The target was an ABM domain-containing protein from Bacteroidota.

Target sequence: MLRIVKLTFQEDKLEDFLTFFDTINTRVAGFEGCNGMKLLQDIHQPHVVFTYSDWDDEAALNNYRYSELFKGVWSTIKPWFGAKAEAWSVDTYFNGFPQP

Starting minibinder sequence: SEEKKIKLIKQLKEVLKKVEEVIEKNKGKPPSEYLMAELIKYELELIDLMKEYLEPKDGGKWFKILMRANNLKELREFIKELIEWAKSQ

Here is the predicted structure of the unmutated complex.
């Protein structure tokens, strides 16, 4: 199951977010039931970022959502938002990426 | 269970009362970033209640709604909606 989160930061808070993200990125990507995560930035508006993550199932995502790790992340980054967070849990309809 | 439902509703009403008190104390001020600490405090309390009382499928739905709240007035409406949903269960 894929999880996509769109976060829009105040422009003058983007660097604070990126600095913070560097301190927690591997803990989130390595959380039990997480199969990896990318942080993506819009190329024209880099203060608009996306997390793209793979989870075993919704229960695994819920374990993260209810964790002390998530609570710490959320309480740190929310003051930096410039717009409402948006999130989607999605299935892959078609995968056109080359396989190893 | 009926007991678990009653406990959830009681605790949600307690959080609602606290949120309403903060809103009233700041009446006439825009809901703004200076109230962000209170917003986050109550969001974290609500996350703990949802963890304890909600089934996984319901928790996912309500978590998505909770995360969209950007001020205490929106959080107040979230709490009211969750209370009414819980009563209907």
């Amino acid at each position: 199951m894929l999880r996509i989160v769109k976060l829009t930061f105040q422009e003058d808070k983007l660097e604070d977010f990126l600095t913070f993200f560097d301190t927690i990125n591997t803990r989130v990507a390595g959380f039990e039931g997480c199969n990896g995560m990318k942080l993506l930035q819009d190329i024209h508006q880099p203060h608009v970022v996306f997390t793209y993550s793979d989870w075993d199932d919704e229960a695994a995502l819920n374990n993260y959502r209810y964790s002390e790790l998530f609570k710490g992340v959320w309480s740190t980054i929310k003051p930096w938002f410039g717009a409402k967070a948006e999130a989607w849990s999605v299935d892959t309809y078609f995968n056109g990426f080359p396989q190893p | 269970s009926e007991e678990k439902k009653i406990k959830l509703i009681k605790q949600l009403k307690e959080v609602l009362k606290k949120v309403e008190e903060v809103i009233e104390k700041n009446k006439g001020k825009p809901p703004s970033e200076y109230l962000m600490a209170e917003l986050i405090k109550y969001e974290l309390e609500l996350i703990d209640l949802m963890k304890e009382y909600l089934e996984p499928k319901d928790g996912g739905k309500w978590f998505k709604i909770l995360m969209r709240a950007n001020n205490l007035k929106e959080l107040r409406e979230f709490i009211k909606e969750l209370i009414e949903w819980a009563k209907s269960q």

Every structure, and every gain, loss or lack of change in binding, was computed rather than measured.

## Mutant 1: E33S, L44Q, A69S

The E33S, L44Q, A69S mutant had far lower predicted affinity than the starting design, which remained the incumbent. In the binder, Leu44 had rested against target Lys71, Ala69 had made a backbone hydrogen bond to target Lys78, and Glu33 had lacked a steady partner. The mutant could not be placed reliably on the target. Loss of the nonpolar leucine was a plausible cause, although the swaps were not separated.

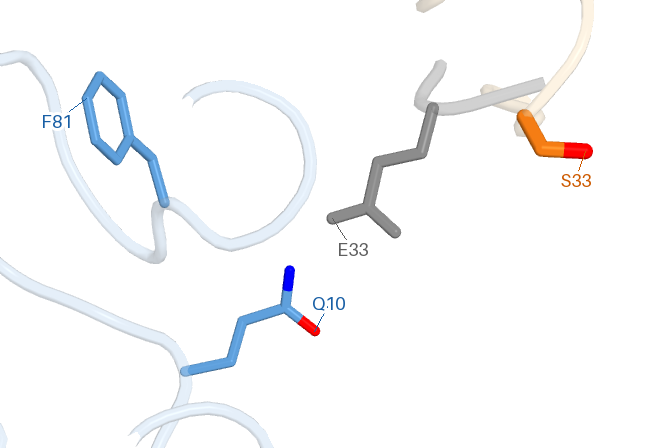
E33S laid onto the incumbent's pose near target Gln10 and Phe81, with the old side chain in gray, the new one in orange and target residues in blue. In every panel, a dashed line is a polar contact in that particular model; only those that persist from model to model count as bonds in the text.

## Mutant 2: R68A, N70E

R68A and N70E produced tighter predicted binding than the incumbent and were carried forward. Binder Arg68 had only grazed target Lys84, Ala85 and Glu86, whereas Ala68 formed a backbone hydrogen bond to that lysine. In the adjoining loop, Glu70 kept the asparagine's packing against target Lys84 and added a salt bridge. A backbone hydrogen bond also appeared between binder Met67 and target Lys78, while that between binder Pro56 and target Asn62 disappeared. A less positive surface probably suited these lysines, but neither swap could be credited alone.

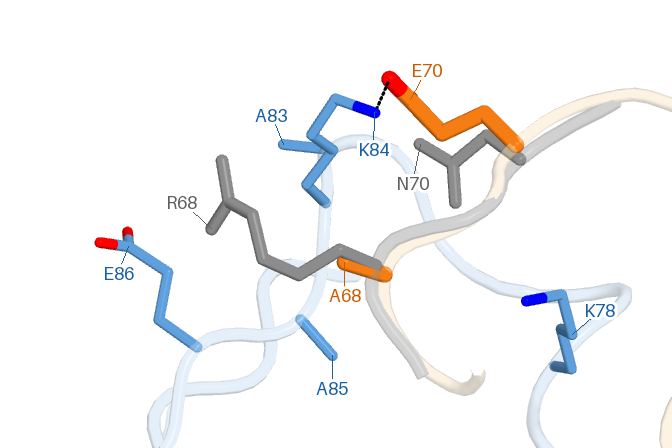
R68A and N70E with target Lys78 and Ala83 through Glu86.

## Mutant 3: I47K

The I47K swap seemed to hurt predicted binding badly. Ile47, on the binder's second helix, had lain against target Tyr66, and with lysine there no convincing complex emerged. The aromatic surface probably favored a branched hydrocarbon over a charged group that is costly to remove from water.

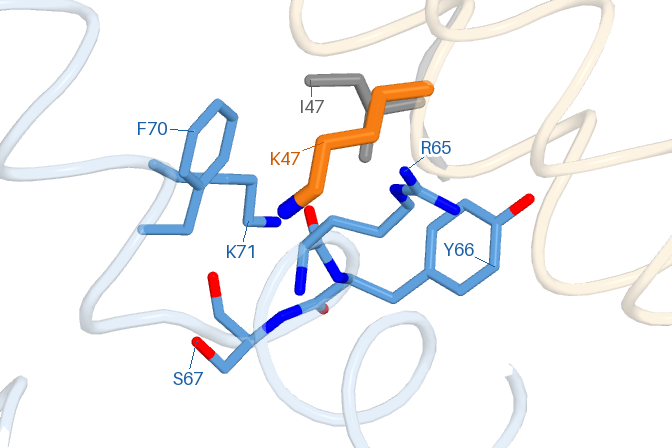
I47K laid onto the incumbent's pose, with target Tyr66, Phe70, Lys71 and their neighbors.

## Mutant 4: L39E, E70V, E74D

Benchmarked against the incumbent, the L39E, E70V, E74D mutant ranked lower for predicted binding. Binder Glu39 replaced the leucine's packing on target Lys78 with a salt bridge. However, the salt bridges to target Lys84 vanished, since binder Val70 offered only packing and the shorter Asp74 held no stable contact. Binder Met67 and Ala68 also lost their backbone hydrogen bonds. The new charge pair apparently did not repay these losses.

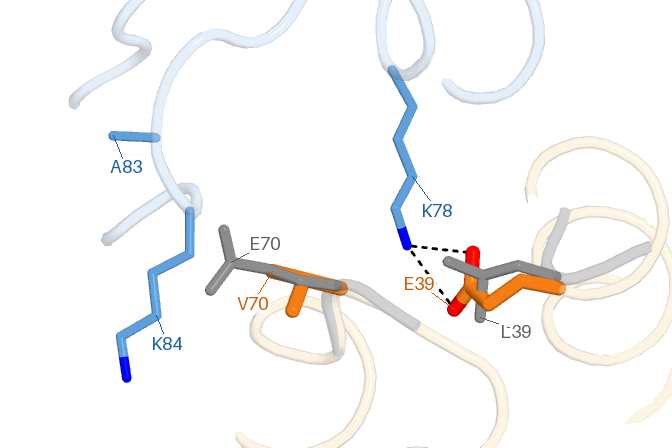
E70V and L39E with target Lys78, Ala83 and Lys84.

## Mutant 5: M36Y, F63Y

For M36Y with F63Y, the computed binding outlook was strongly negative. Binder Met36 had covered target Lys78 and Pro79, and binder Phe63 had leaned on target Arg65 and Phe70. The mutant had no dependable bound arrangement. Either a bulky ring at position 36 or an added hydroxyl at position 63 might have spoiled the fit.

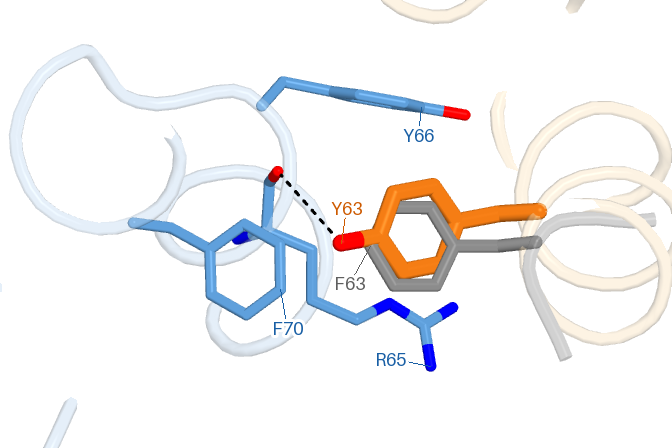
F63Y with target Arg65, Tyr66 and Phe70.

## Mutant 6: E70W

The E70W mutant had a predicted affinity similar to the incumbent's and was not retained. Tryptophan gave up the salt bridge to target Lys84 but spread across the target from Phe81 to Lys84, while binder Met67 and Ala68 lost their backbone hydrogen bonds. Broader packing may have offset the polar losses, suggesting that position 70 did not require a charge.

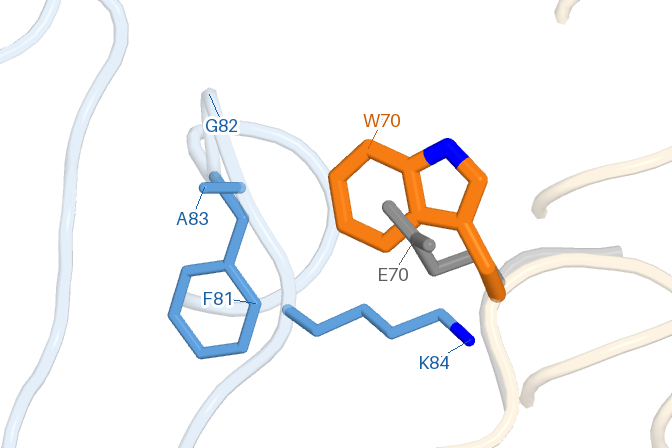
E70W with target Phe81, Gly82, Ala83 and Lys84.

## Mutant 7: L44E

L44E produced much looser modelled binding than the incumbent. Binder Leu44 had packed against target Lys71, yet the glutamate did not pair with that lysine. It lay against target Lys84 instead, in an altered pose where binder Glu70 lost its salt bridge and binder Met36 left target Lys78. As in the mutant containing L44Q, the site appeared to prefer a nonpolar partner for the lysine's hydrocarbon stem.

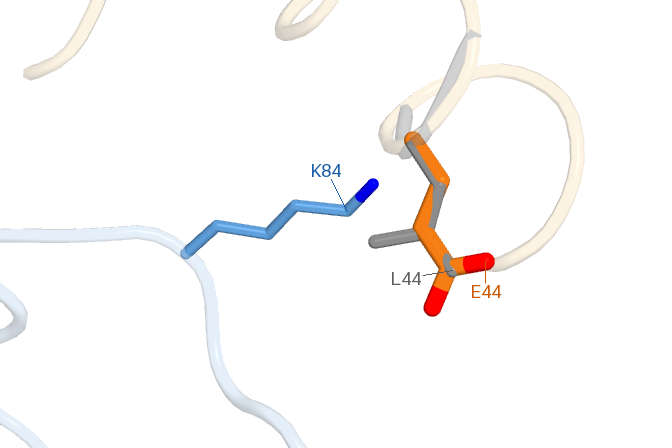
L44E with target Lys84, the old binder laid onto the new pose.

## Mutant 8: G60D

The G60D swap seemed to do little to predicted binding, and the incumbent stood. Binder Gly60 had scarcely reached target Glu58 and Arg65. Aspartate formed salt bridges with target Arg3 and Arg65 but also approached the negative Glu58, so repulsion may have cancelled the attraction.

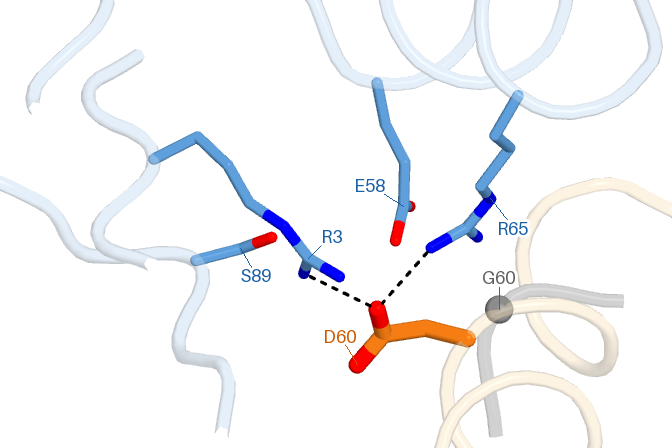
G60D with target Arg3, Glu58, Arg65 and Ser89.

## Mutant 9: K64D

Set against the incumbent, K64D ranked higher for predicted binding and was kept. Lys64, on the binder's third helix, had hydrogen-bonded to the backbone of target Ala87. Aspartate exchanged this for salt bridges with target Arg3 and Arg65. It reached the same arginines as Asp60 had, without the close approach to target Glu58, which probably explained the different result.

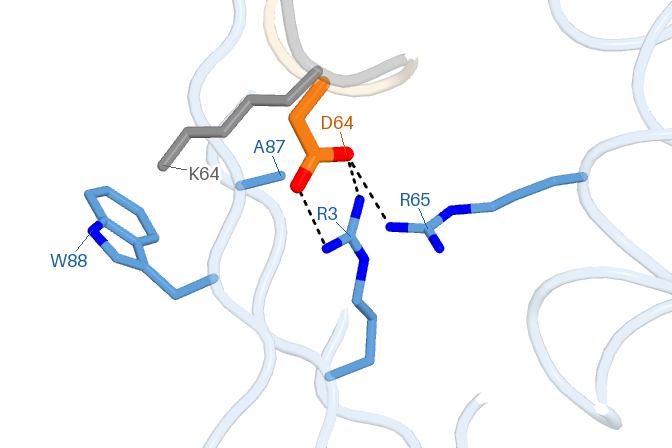
K64D with target Arg3, Arg65, Ala87 and Trp88.

## Mutant 10: E43R

The predicted outlook for E43R was far poorer than for the incumbent. Binder Glu43 had hydrogen-bonded to target Trp74 and engaged target Lys78 through both packing and a salt bridge. With arginine, no trustworthy pose was found. Reversing the charge presumably removed those polar bonds and repelled the lysine.

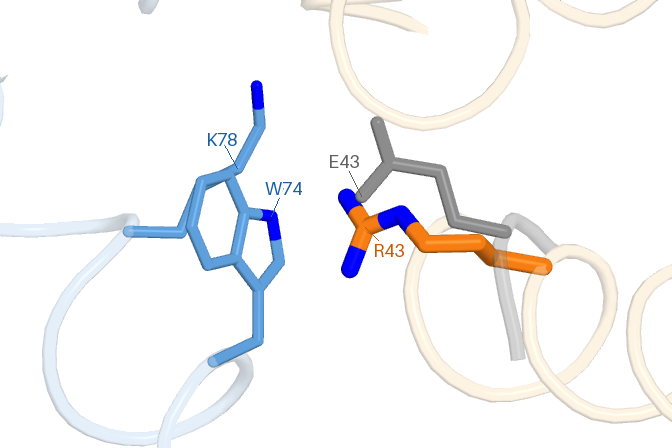
E43R with target Trp74 and Lys78.

## Mutant 11: P56T, G60E, E74V

The P56T, G60E, E74V mutant had much lower computed affinity than the incumbent, and its position on the target was uncertain. Binder Pro56 and Gly60 had made only glancing contact around target Glu58, whereas binder Glu74 had paired with target Lys84. Valine could not keep that salt bridge, and Glu60 may have brought like charges together, but the contributions could not be disentangled.

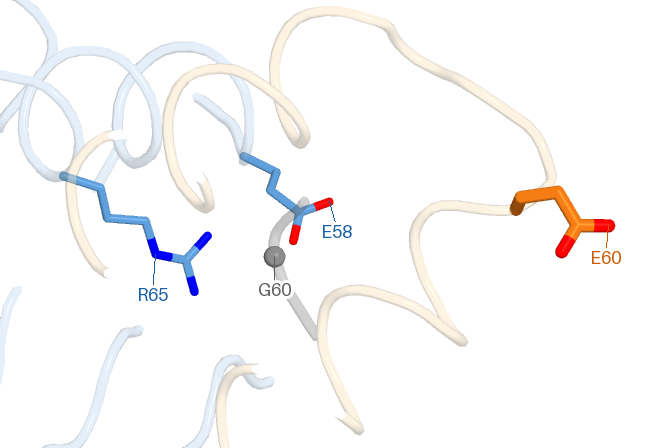
G60E laid onto the incumbent's pose, with target Glu58 and Arg65.

## Mutant 12: D48N, K51V, E70L

Together, D48N, K51V and E70L gave far weaker predicted binding than the incumbent. At binder position 48, the salt bridge to target Lys71 became a hydrogen bond, while binder Val51 still touched target Tyr66. Binder Leu70 packed against target Phe81, Ala83 and Lys84 but surrendered the glutamate's polar bonds, and binder Ala68 lost its backbone hydrogen bond. Because uncharged tryptophan had been tolerated at position 70, the other swaps may well have contributed.

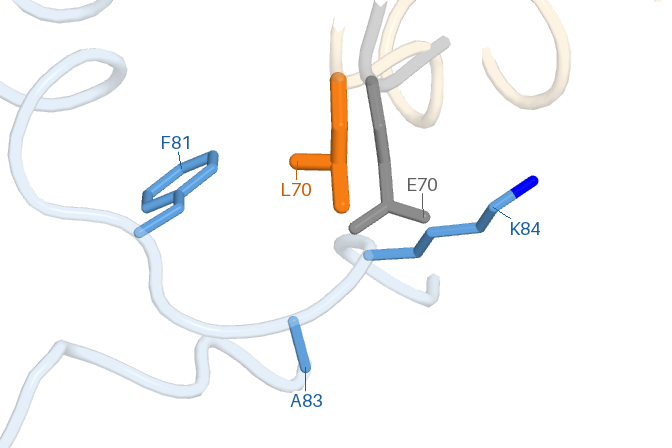
E70L with target Phe81, Ala83 and Lys84.

## Mutant 13: E43K, M50F, P56T

The combination of E43K, M50F and P56T appeared to harm modelled binding severely. Binder Lys43 put a positive charge beside target Lys78, which also lost its contacts with binder Leu39, Met67 and Ala69. Binder Phe50 settled against target Tyr66, and binder Thr56 lost the proline's faint contact. Given the result for E43R, the charge reversal was the likeliest cause.

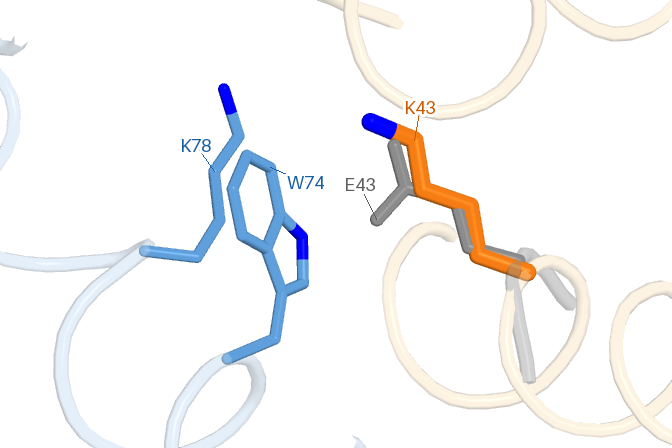
E43K with target Trp74 and Lys78.

## Mutant 14: M50F

Compared with the incumbent, M50F alone ranked higher for predicted binding and was carried forward. Binder Met50 had merely brushed target Tyr66, whereas phenylalanine packed against it, probably offering a better-matched aromatic surface. Binder Pro56 regained its backbone hydrogen bond to target Asn62, although binder Glu70 lost its bond to the backbone of target Lys84. The accompanying swaps had evidently masked this benefit in the preceding mutant.

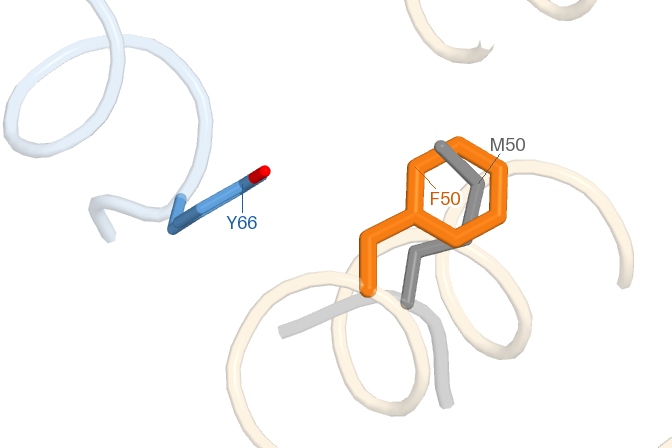
M50F with target Tyr66.

## Mutant 15: M36E, F50W

With M36E and F50W, the expected effect on binding was strongly negative. Binder Glu36 still touched target Pro79 but lacked the methionine's packing on target Lys78, and binder Trp50 remained against target Tyr66. Elsewhere, binder Leu39 and Met67 lost packing, and binder Ala68 lost its backbone hydrogen bond. A charge in place of methionine, an oversized ring, or both may have unsettled the interface.

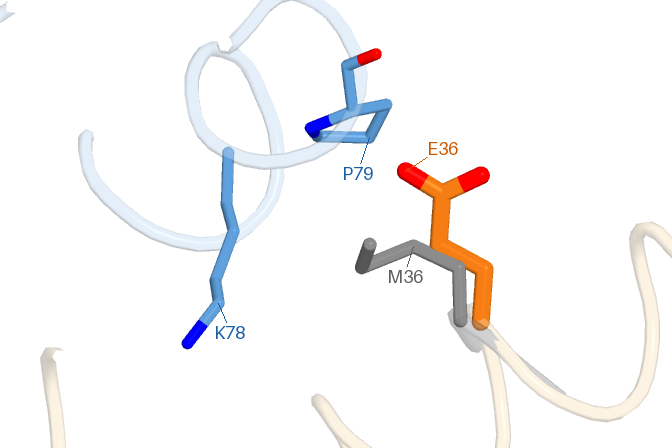
M36E with target Lys78 and Pro79.

## Mutant 16: E38Q, L66I, F78Y

The E38Q, L66I, F78Y mutant had higher predicted affinity than the incumbent and replaced it. Binder Phe78 had made no lasting contact, but tyrosine, with its added hydroxyl, hydrogen-bonded to target Lys84. Binder Glu70 traded its salt bridge for a bond to that lysine's backbone, and binder Pro56 gained packing on target Ala59. Binder positions 38 and 66 had no steady target contact before or after. F78Y thus offered the most direct explanation, though it was not tested alone.

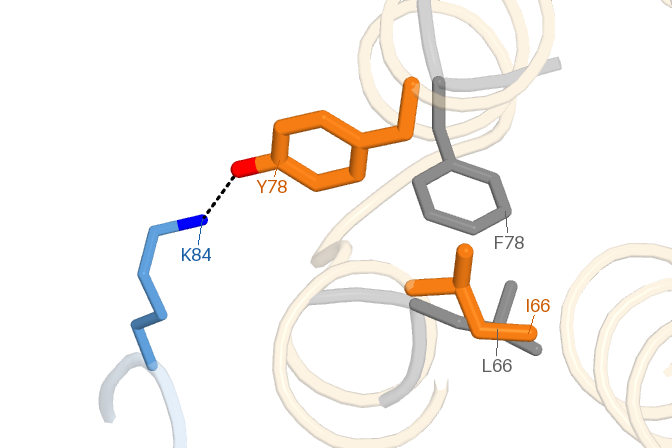
F78Y and L66I with target Lys84.

## The resulting design

Mutant 16 was the best overall, with far stronger predicted binding than the starting design. It carried E38Q, M50F, K64D, L66I, R68A, N70E and F78Y.

Final sequence: SEEKKIKLIKQLKEVLKKVEEVIEKNKGKPPSEYLMAQLIKYELELIDLFKEYLEPKDGGKWFDIIMAAENLKELREYIKELIEWAKSQ

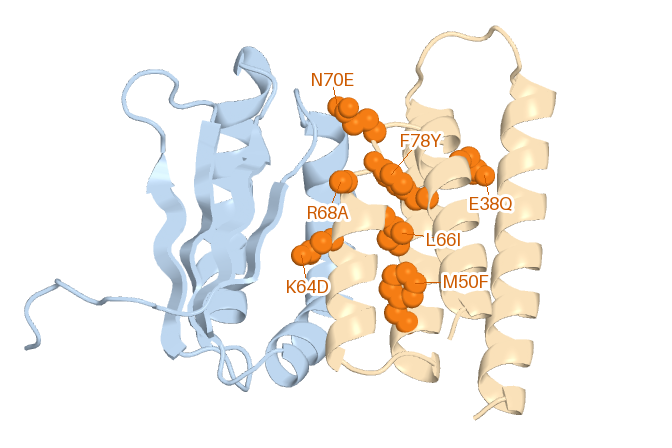
The final complex, with the target in pale blue, the binder in pale orange and side chains that differ from the start as orange spheres.

The predictions favored a binder that combined nonpolar packing with well-placed acids. Binder Met36, Leu39 and Ile40 covered the target around Lys78, while Leu44, Ile47, Phe50, Phe63 and Met67 met the target helix bearing Tyr66, Phe70, Lys71 and Trp74. The binder's Glu43, Asp48 and Glu74 paired with target Lys78, Lys71 and Lys84 respectively, and its Asp64 with target Arg3 and Arg65. Near target Lys84, the favored binder also had a small residue at position 68 and a hydrogen-bonding tyrosine at 78, while position 70 accepted glutamate or tryptophan.

The predictions argued most clearly against a positive charge at binder position 43, and against the charged replacements tried for Leu44 and Ile47. Mutants that replaced binder Met36, Asp48, Phe63 or Glu74 also fared poorly, although always alongside other swaps. Added negative charge was favored where it reached a target lysine or arginine without displacing nonpolar packing or approaching target Glu58.